Interviewer: What is the target, and where does the binder sit?

Designer: It is a DinB superfamily protein from Planctomycetota. A 67-residue minibinder covers part of its last helix, a nearby loop and an adjoining polar patch. Every structure and outcome here is a model's prediction, with no experiment behind it.

Interviewer: The target sequence is MQPSALIEQYASGSNLLADALRDGEGIDIDAHPVPQAWSIREVVCHLADAEIIYADRIKRVLAEDNPTFFEADPNDFIPALHTAARPLDAELQLIAAVRTHMLPILRSLSLDDFQRYGQHSLAGQMSLETLLQRITDHIPHHLKFIRAKIDAS

The binder starts as MDEKEIEEALKLVRSEPGPFSELEEKPSDKLPPFYDKNGKEVTDPKEIRKSAVAFGKLVLRVEKGQQ

Structure prediction before any mutation:
Amino acid sequence: MQPSALIEQYASGSNLLADALRDGEGIDIDAHPVPQAWSIREVVCHLADAEIIYADRIKRVLAEDNPTFFEADPNDFIPALHTAARPLDAELQLIAAVRTHMLPILRSLSLDDFQRYGQHSLAGQMSLETLLQRITDHIPHHLKFIRAKIDAS
Amino acid sequence: MDEKEIEEALKLVRSEPGPFSELEEKPSDKLPPFYDKNGKEVTDPKEIRKSAVAFGKLVLRVEKGQQ
């Protein structure tokens, strides 16, 4: 995918999420519609956590020489970070604000910048292009689960 | 429901934490704890599998509709 096309997909993600949750207005976002699944609130909190983590990683790849990043396992983050206390609207505002903040940075990059890289402590080398692709695909990945949870209500 | 569809549904449920883990690793091969509508943990393996299959089928339908 061309970098400009990837950046535009990145830009669209927060609106896709907001639209999906608007379609599900009135449901119990804390329900586990099947016992084994995250609640909608937990998914949105996970998405918000990932926005902060990936924005930091991308900035470090641009600002530092071959920086190190550490694992951020959602199975550790969700139970530790008190999702029940996190208002859904605040999490959605954070997701949108992080992407709004990152967009002028991303749109200013040269093609060579996308090949800059860092070291994930467990996965090894990761380029900026890989980091951007992963966070860009993250909301679409979770939207299918969110939609299924809304449909199960 | 055929065996292939069941296995596909279960793979989708296990993938929810995401291929977005730091290791590009497979989704968890362990299902999370299951709770009923009253918050009580469901421990019967047959009920766990039945619920997981039902949810995975809904996710699969959503995924196919996006194609």

What comes of giving the binder proline in place of Glu16 and arginine in place of Phe20?

Designer: A predicted loss, with no reliable placement. Glu16 lies against target Trp38 and Phe145 and pairs with target Lys149. Proline removes that charge and may distort the first helix, though arginine could also hurt.

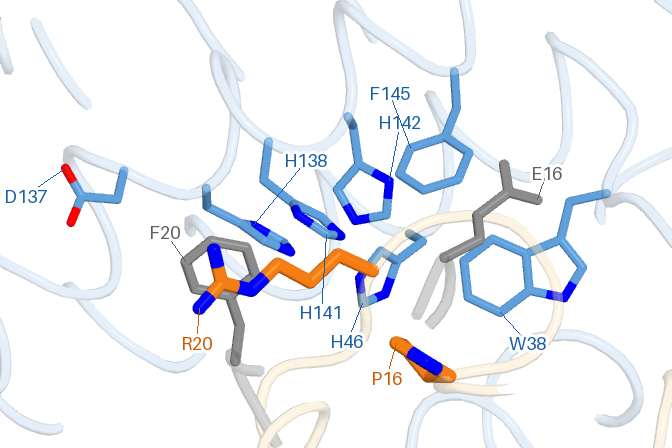
Proline at 16 and arginine at 20 (orange, old side chains gray) near target Trp38 and His138 (blue). These views use one predicted model apiece and draw its polar contacts as dashes; the text goes by what most predictions agree on, which may be fewer bonds.

Interviewer: And serine in place of Glu22, with glycine in place of Glu24?

Designer: The ranking hardly moves, so neither is kept. Position 22 gives up a salt bridge to target Arg57 and a hydrogen bond to target His120, suggesting these add little here. Gly24 only grazes the target.

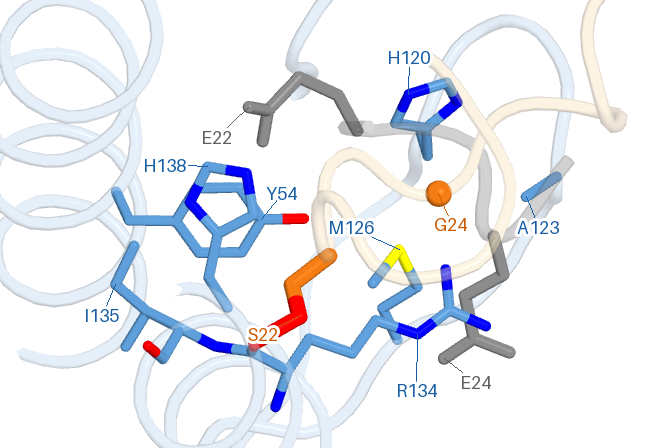
Serine at 22 and glycine at 24 near target His120 and Arg134.

Interviewer: What about aspartate in place of Glu16 and alanine in place of Ser51?

Designer: This mutant ranks lower, and its pose is uncertain. Aspartate keeps the charge but may fall short of target Lys149. Ser51's contact with target Pro35 could matter too.

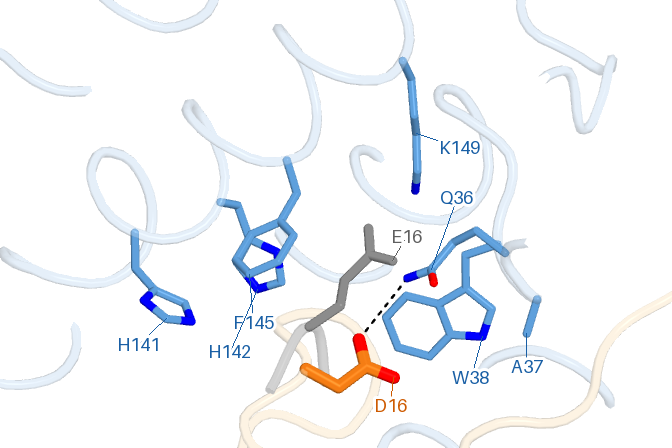
Aspartate at 16 near target Trp38 and Lys149.

Interviewer: Glutamine in place of Pro17, tryptophan in place of Phe34 and isoleucine in place of Val53?

Designer: A predicted gain, making this the working design. Gln17 still rests on target Trp38 and adds hydrogen bonds to target Asn75 and the backbone of Gln36. Trp34 offers target Pro35 and Gln36 a broader ring, while Ile53 has no lasting contact. The new bonds may outweigh losses elsewhere, including binder Glu63's salt bridge to target Lys144.

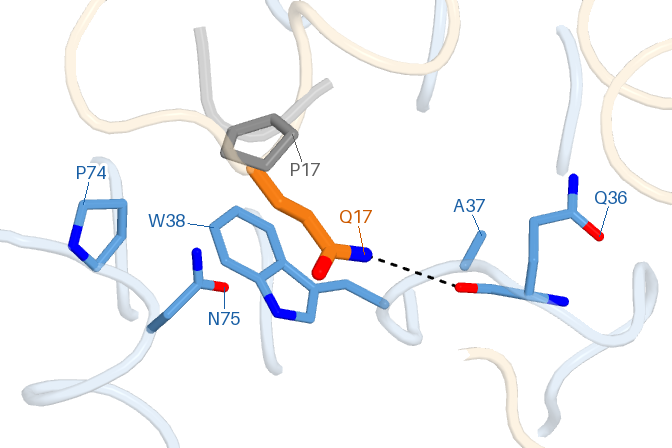
Glutamine at 17 near target Gln36, Trp38 and Asn75.

Interviewer: How about glutamine in place of Phe55 and methionine in place of Leu58?

Designer: The modelled interaction gets much weaker, with no dependable pose. Phe55 spans the target's loop and helix, touching Val34, Phe145 and Lys149, whereas Leu58 is peripheral. A polar amide probably cannot replace that ring.

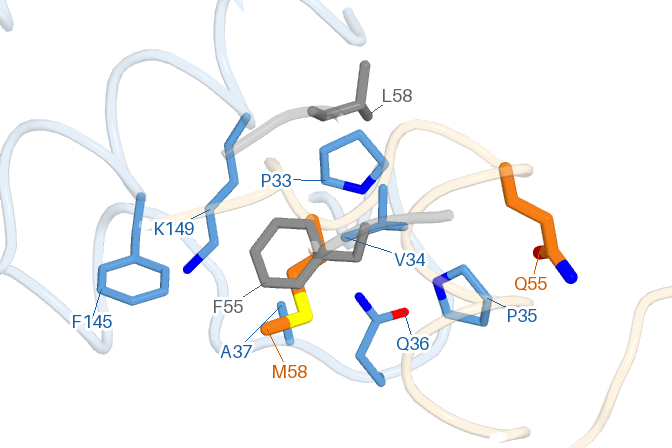
Glutamine at 55 and methionine at 58 near target Val34 and Phe145.

Interviewer: Glutamate in place of Gln17 and leucine in place of Phe20?

Designer: It ranks lower. Leu20 gains packing on target Tyr54, Arg134 and His138, but Glu17 brings negative charge close to target Asp73, and repulsion may dominate.

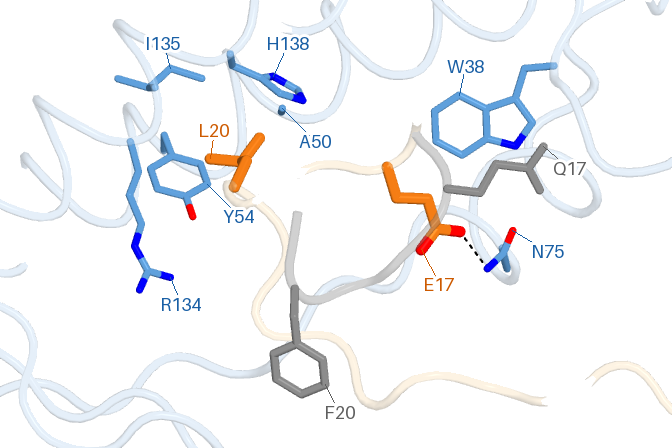
Glutamate at 17 and leucine at 20 near target Trp38 and Tyr54.

Interviewer: What of serine in place of Glu16 and lysine in place of Leu58?

Designer: A large predicted loss, and the binder finds no settled position. Serine lacks the reach and charge that suit target Trp38 and Lys149, although lysine may also be unwelcome near target Val34 and Ala148.

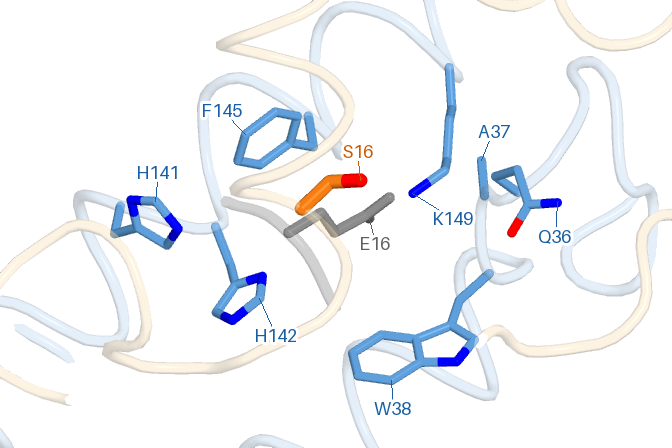
Serine at 16 near target Trp38, Phe145 and Lys149.

Interviewer: Aspartate in place of Glu22, arginine in place of Tyr35 and glutamate in place of Asp36?

Designer: The modelled interaction weakens. Arg35 engages target His32, but the binder shifts, losing backbone hydrogen bonds to target Pro35 and Asn75. That looks like a poor trade.

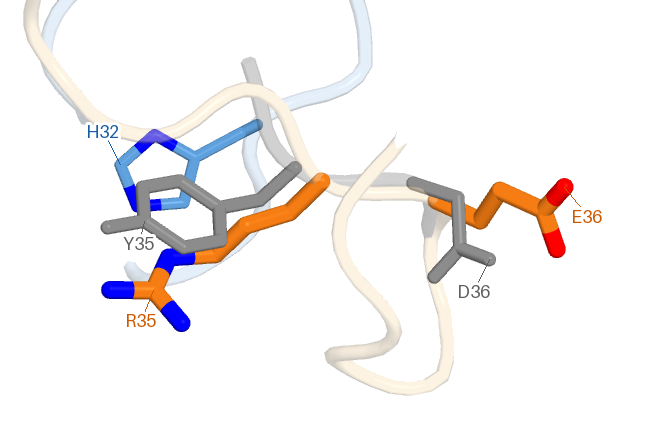
Arginine at 35 and glutamate at 36 with target His32.

Interviewer: And methionine in place of Asp36, with threonine in place of Val59?

Designer: This ranks far lower and cannot be placed with confidence. Asp36 only skims the target, while Val59 sits against its Lys144 and Phe145. Threonine is similar in size, so its hydroxyl may be a poor match for that greasy contact.

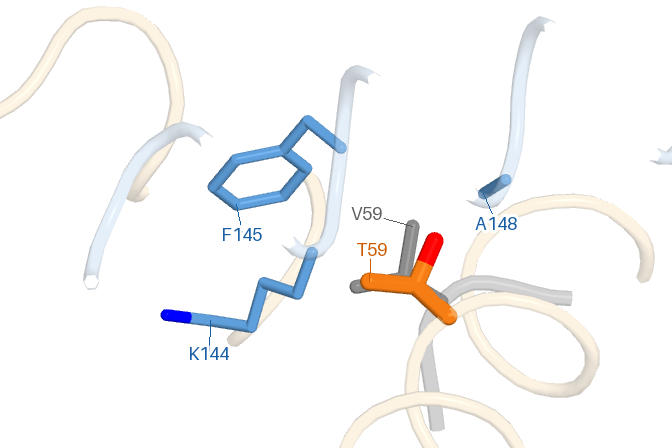
Threonine at 59 near target Lys144 and Phe145.

Interviewer: Serine in place of Glu22, phenylalanine in place of Trp34 and glutamate in place of Val62?

Designer: A predicted loss. Glu62 keeps valine's contacts along the target helix but approaches its Asp151, a like charge. Phe34 keeps the same partners with a smaller ring, which might also contribute.

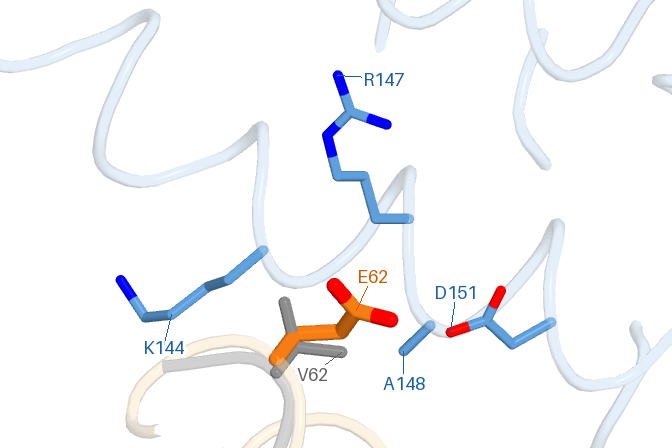
Glutamate at 62 near target Arg147 and Asp151.

Interviewer: What about alanine in place of Pro32 and isoleucine in place of Val42?

Designer: The modelled interaction gets much stronger, and both join the working design. Each touches the target only lightly, so their contacts don't explain the result. Removing proline may let the loop settle, since binder Lys30 gains a backbone hydrogen bond to target Asn75.

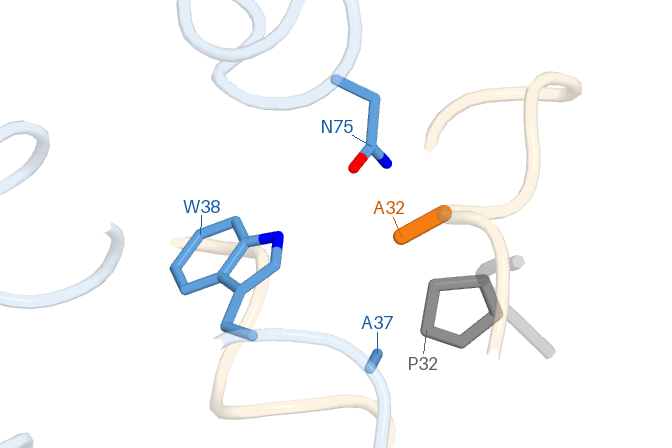
Alanine at 32 near target Ala37, Trp38 and Asn75.

Interviewer: Tyrosine in place of Glu22, threonine in place of Trp34 and tryptophan in place of Ser51?

Designer: The mutant ranks much lower. Tyr22 and Trp51 find packing, but Thr34 no longer reaches target Ala37, and binder Lys30 and Tyr35 lose backbone hydrogen bonds. Trp34's ring may help seat that whole loop.

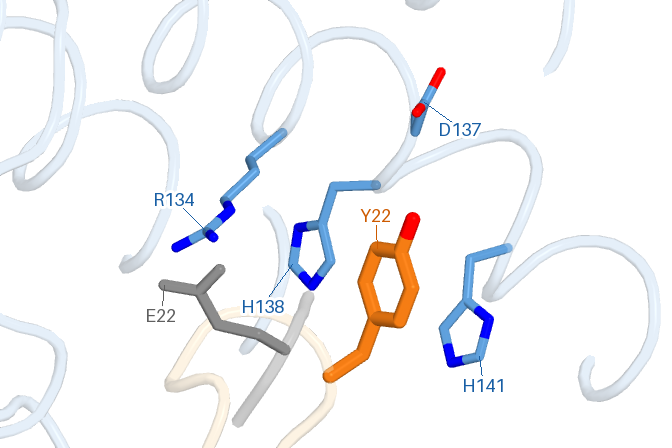
Tyrosine at 22 near target Arg134 and His141.

Interviewer: How about glutamate in place of Pro19 and alanine in place of Ser51?

Designer: It ranks higher and becomes the working design. Where proline has no consistent partner, Glu19 forms a salt bridge with target Arg57 and hydrogen bonds with target Tyr54, His120 and Arg134. Ala51 merely brushes target Pro35, as serine does, so glutamate is the likelier contributor.

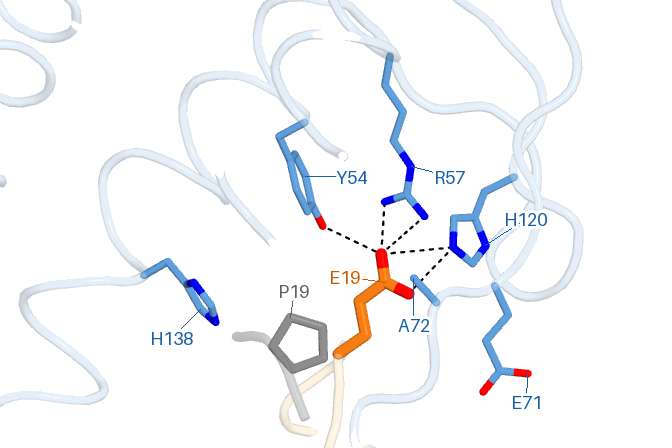
Glutamate at 19 near target Tyr54, Arg57 and His120.

Interviewer: Proline in place of Gln17 and tyrosine in place of Trp34?

Designer: The predicted loss is large. Pro17 still meets target Trp38, but Tyr34 loses target Pro35, and binder Phe20 leaves target His120 and Ala123. A smaller ring and a stiffer backbone could both be responsible.

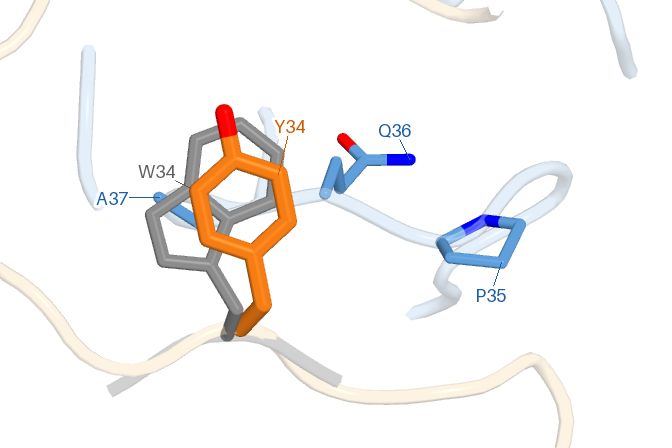
Tyrosine at 34 near target Pro35, Gln36 and Ala37.

Interviewer: Glycine in place of Ala32, isoleucine in place of Tyr35 and aspartate in place of Glu63?

Designer: That ranks lower. The mutated positions keep their main contacts, yet binder Leu12 and Phe20 lose packing. The effect may be indirect, perhaps through a looser loop.

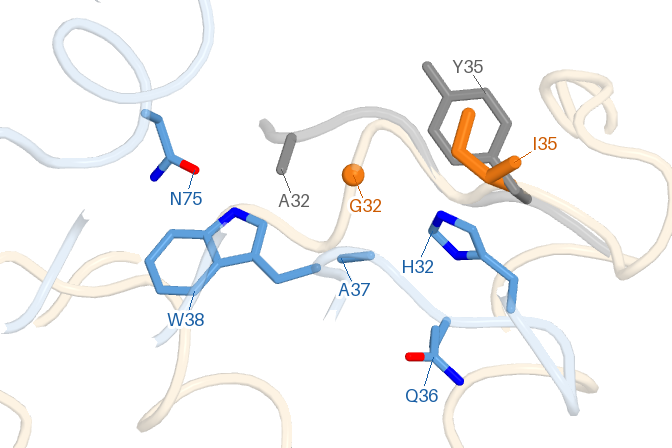
Isoleucine at 35 and glycine at 32 near target His32 and Asn75.

Interviewer: And asparagine in place of Tyr35, with valine in place of Gln66?

Designer: A much weaker modelled interaction. Asn35 retains the contact with target His32 and the backbone bond to target Gln36, and position 66 loses only a glancing touch. The contacts leave this drop unexplained.

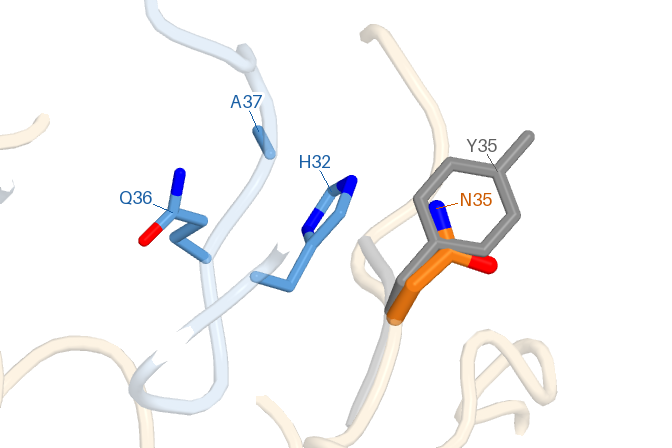
Asparagine at 35 near target His32 and Gln36.

Interviewer: Glutamate in place of Ala32, arginine in place of Ile42 and tyrosine in place of Phe55?

Designer: Together they bring a large predicted loss. Tyr55 hydrogen-bonds to target Lys149 and Arg42 meets target Gln36, but the binder moves, and its Leu12 and Phe20 lose packing. The new contacts apparently fail to compensate.

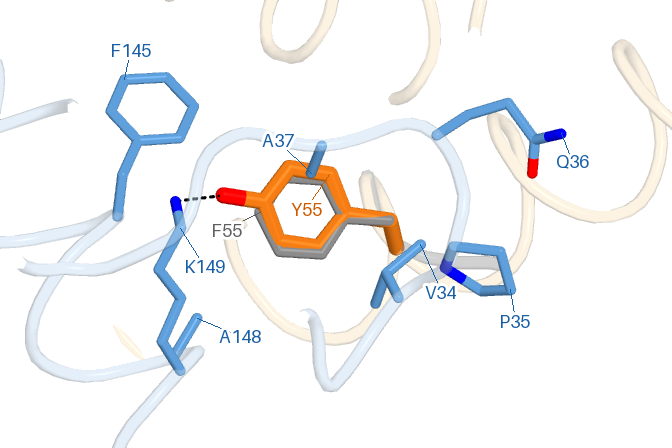
Tyrosine at 55 near target Val34, Phe145 and Lys149.

Interviewer: Proline in place of Gln17, leucine in place of Phe20 and phenylalanine in place of Trp34?

Designer: This mutant ranks lower. Positions 17 and 34 keep their partners, but Leu20 abandons phenylalanine's seat on target His120, Ala123, Met126 and Arg134, a plausible cause. Binder Lys30 also loses its bond to target Asn75.

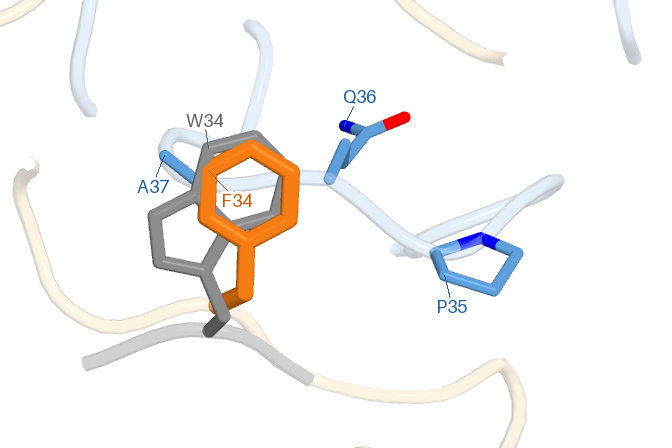
Phenylalanine at 34 near target Pro35, Gln36 and Ala37.

Interviewer: Which design ranks highest overall?

Designer: The one carrying Gln17, Glu19, Ala32, Trp34, Ile42, Ala51 and Ile53. It ranks far above the start, with a confidently predicted interface: MDEKEIEEALKLVRSEQGEFSELEEKPSDKLAPWYDKNGKEITDPKEIRKAAIAFGKLVLRVEKGQQ

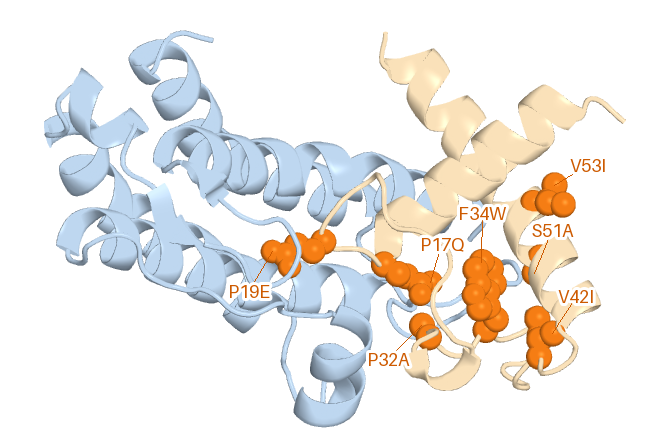
The final complex, with the target pale blue, the binder pale orange and mutated side chains as orange spheres.

Interviewer: So what does this target want from a binder?

Designer: The predictions favor hydrophobic Leu12, Phe55, Val59 and Val62 against the target helix around its Lys144 and Phe145. They favor long acidic side chains at binder positions 16 and 19, facing target Lys149 and Arg57, and glutamine at 17 on target Trp38. In the binder's loop they prefer aromatic rings, with Phe20 by target His120 and Trp34 and Tyr35 along the target's loop, plus a small alanine at 32.

They disfavor shortening Glu16, shrinking those rings, putting polar groups at 55 or 59, and placing acids near target Asp73 or Asp151. Because the mutations come in groups, each single preference remains an inference.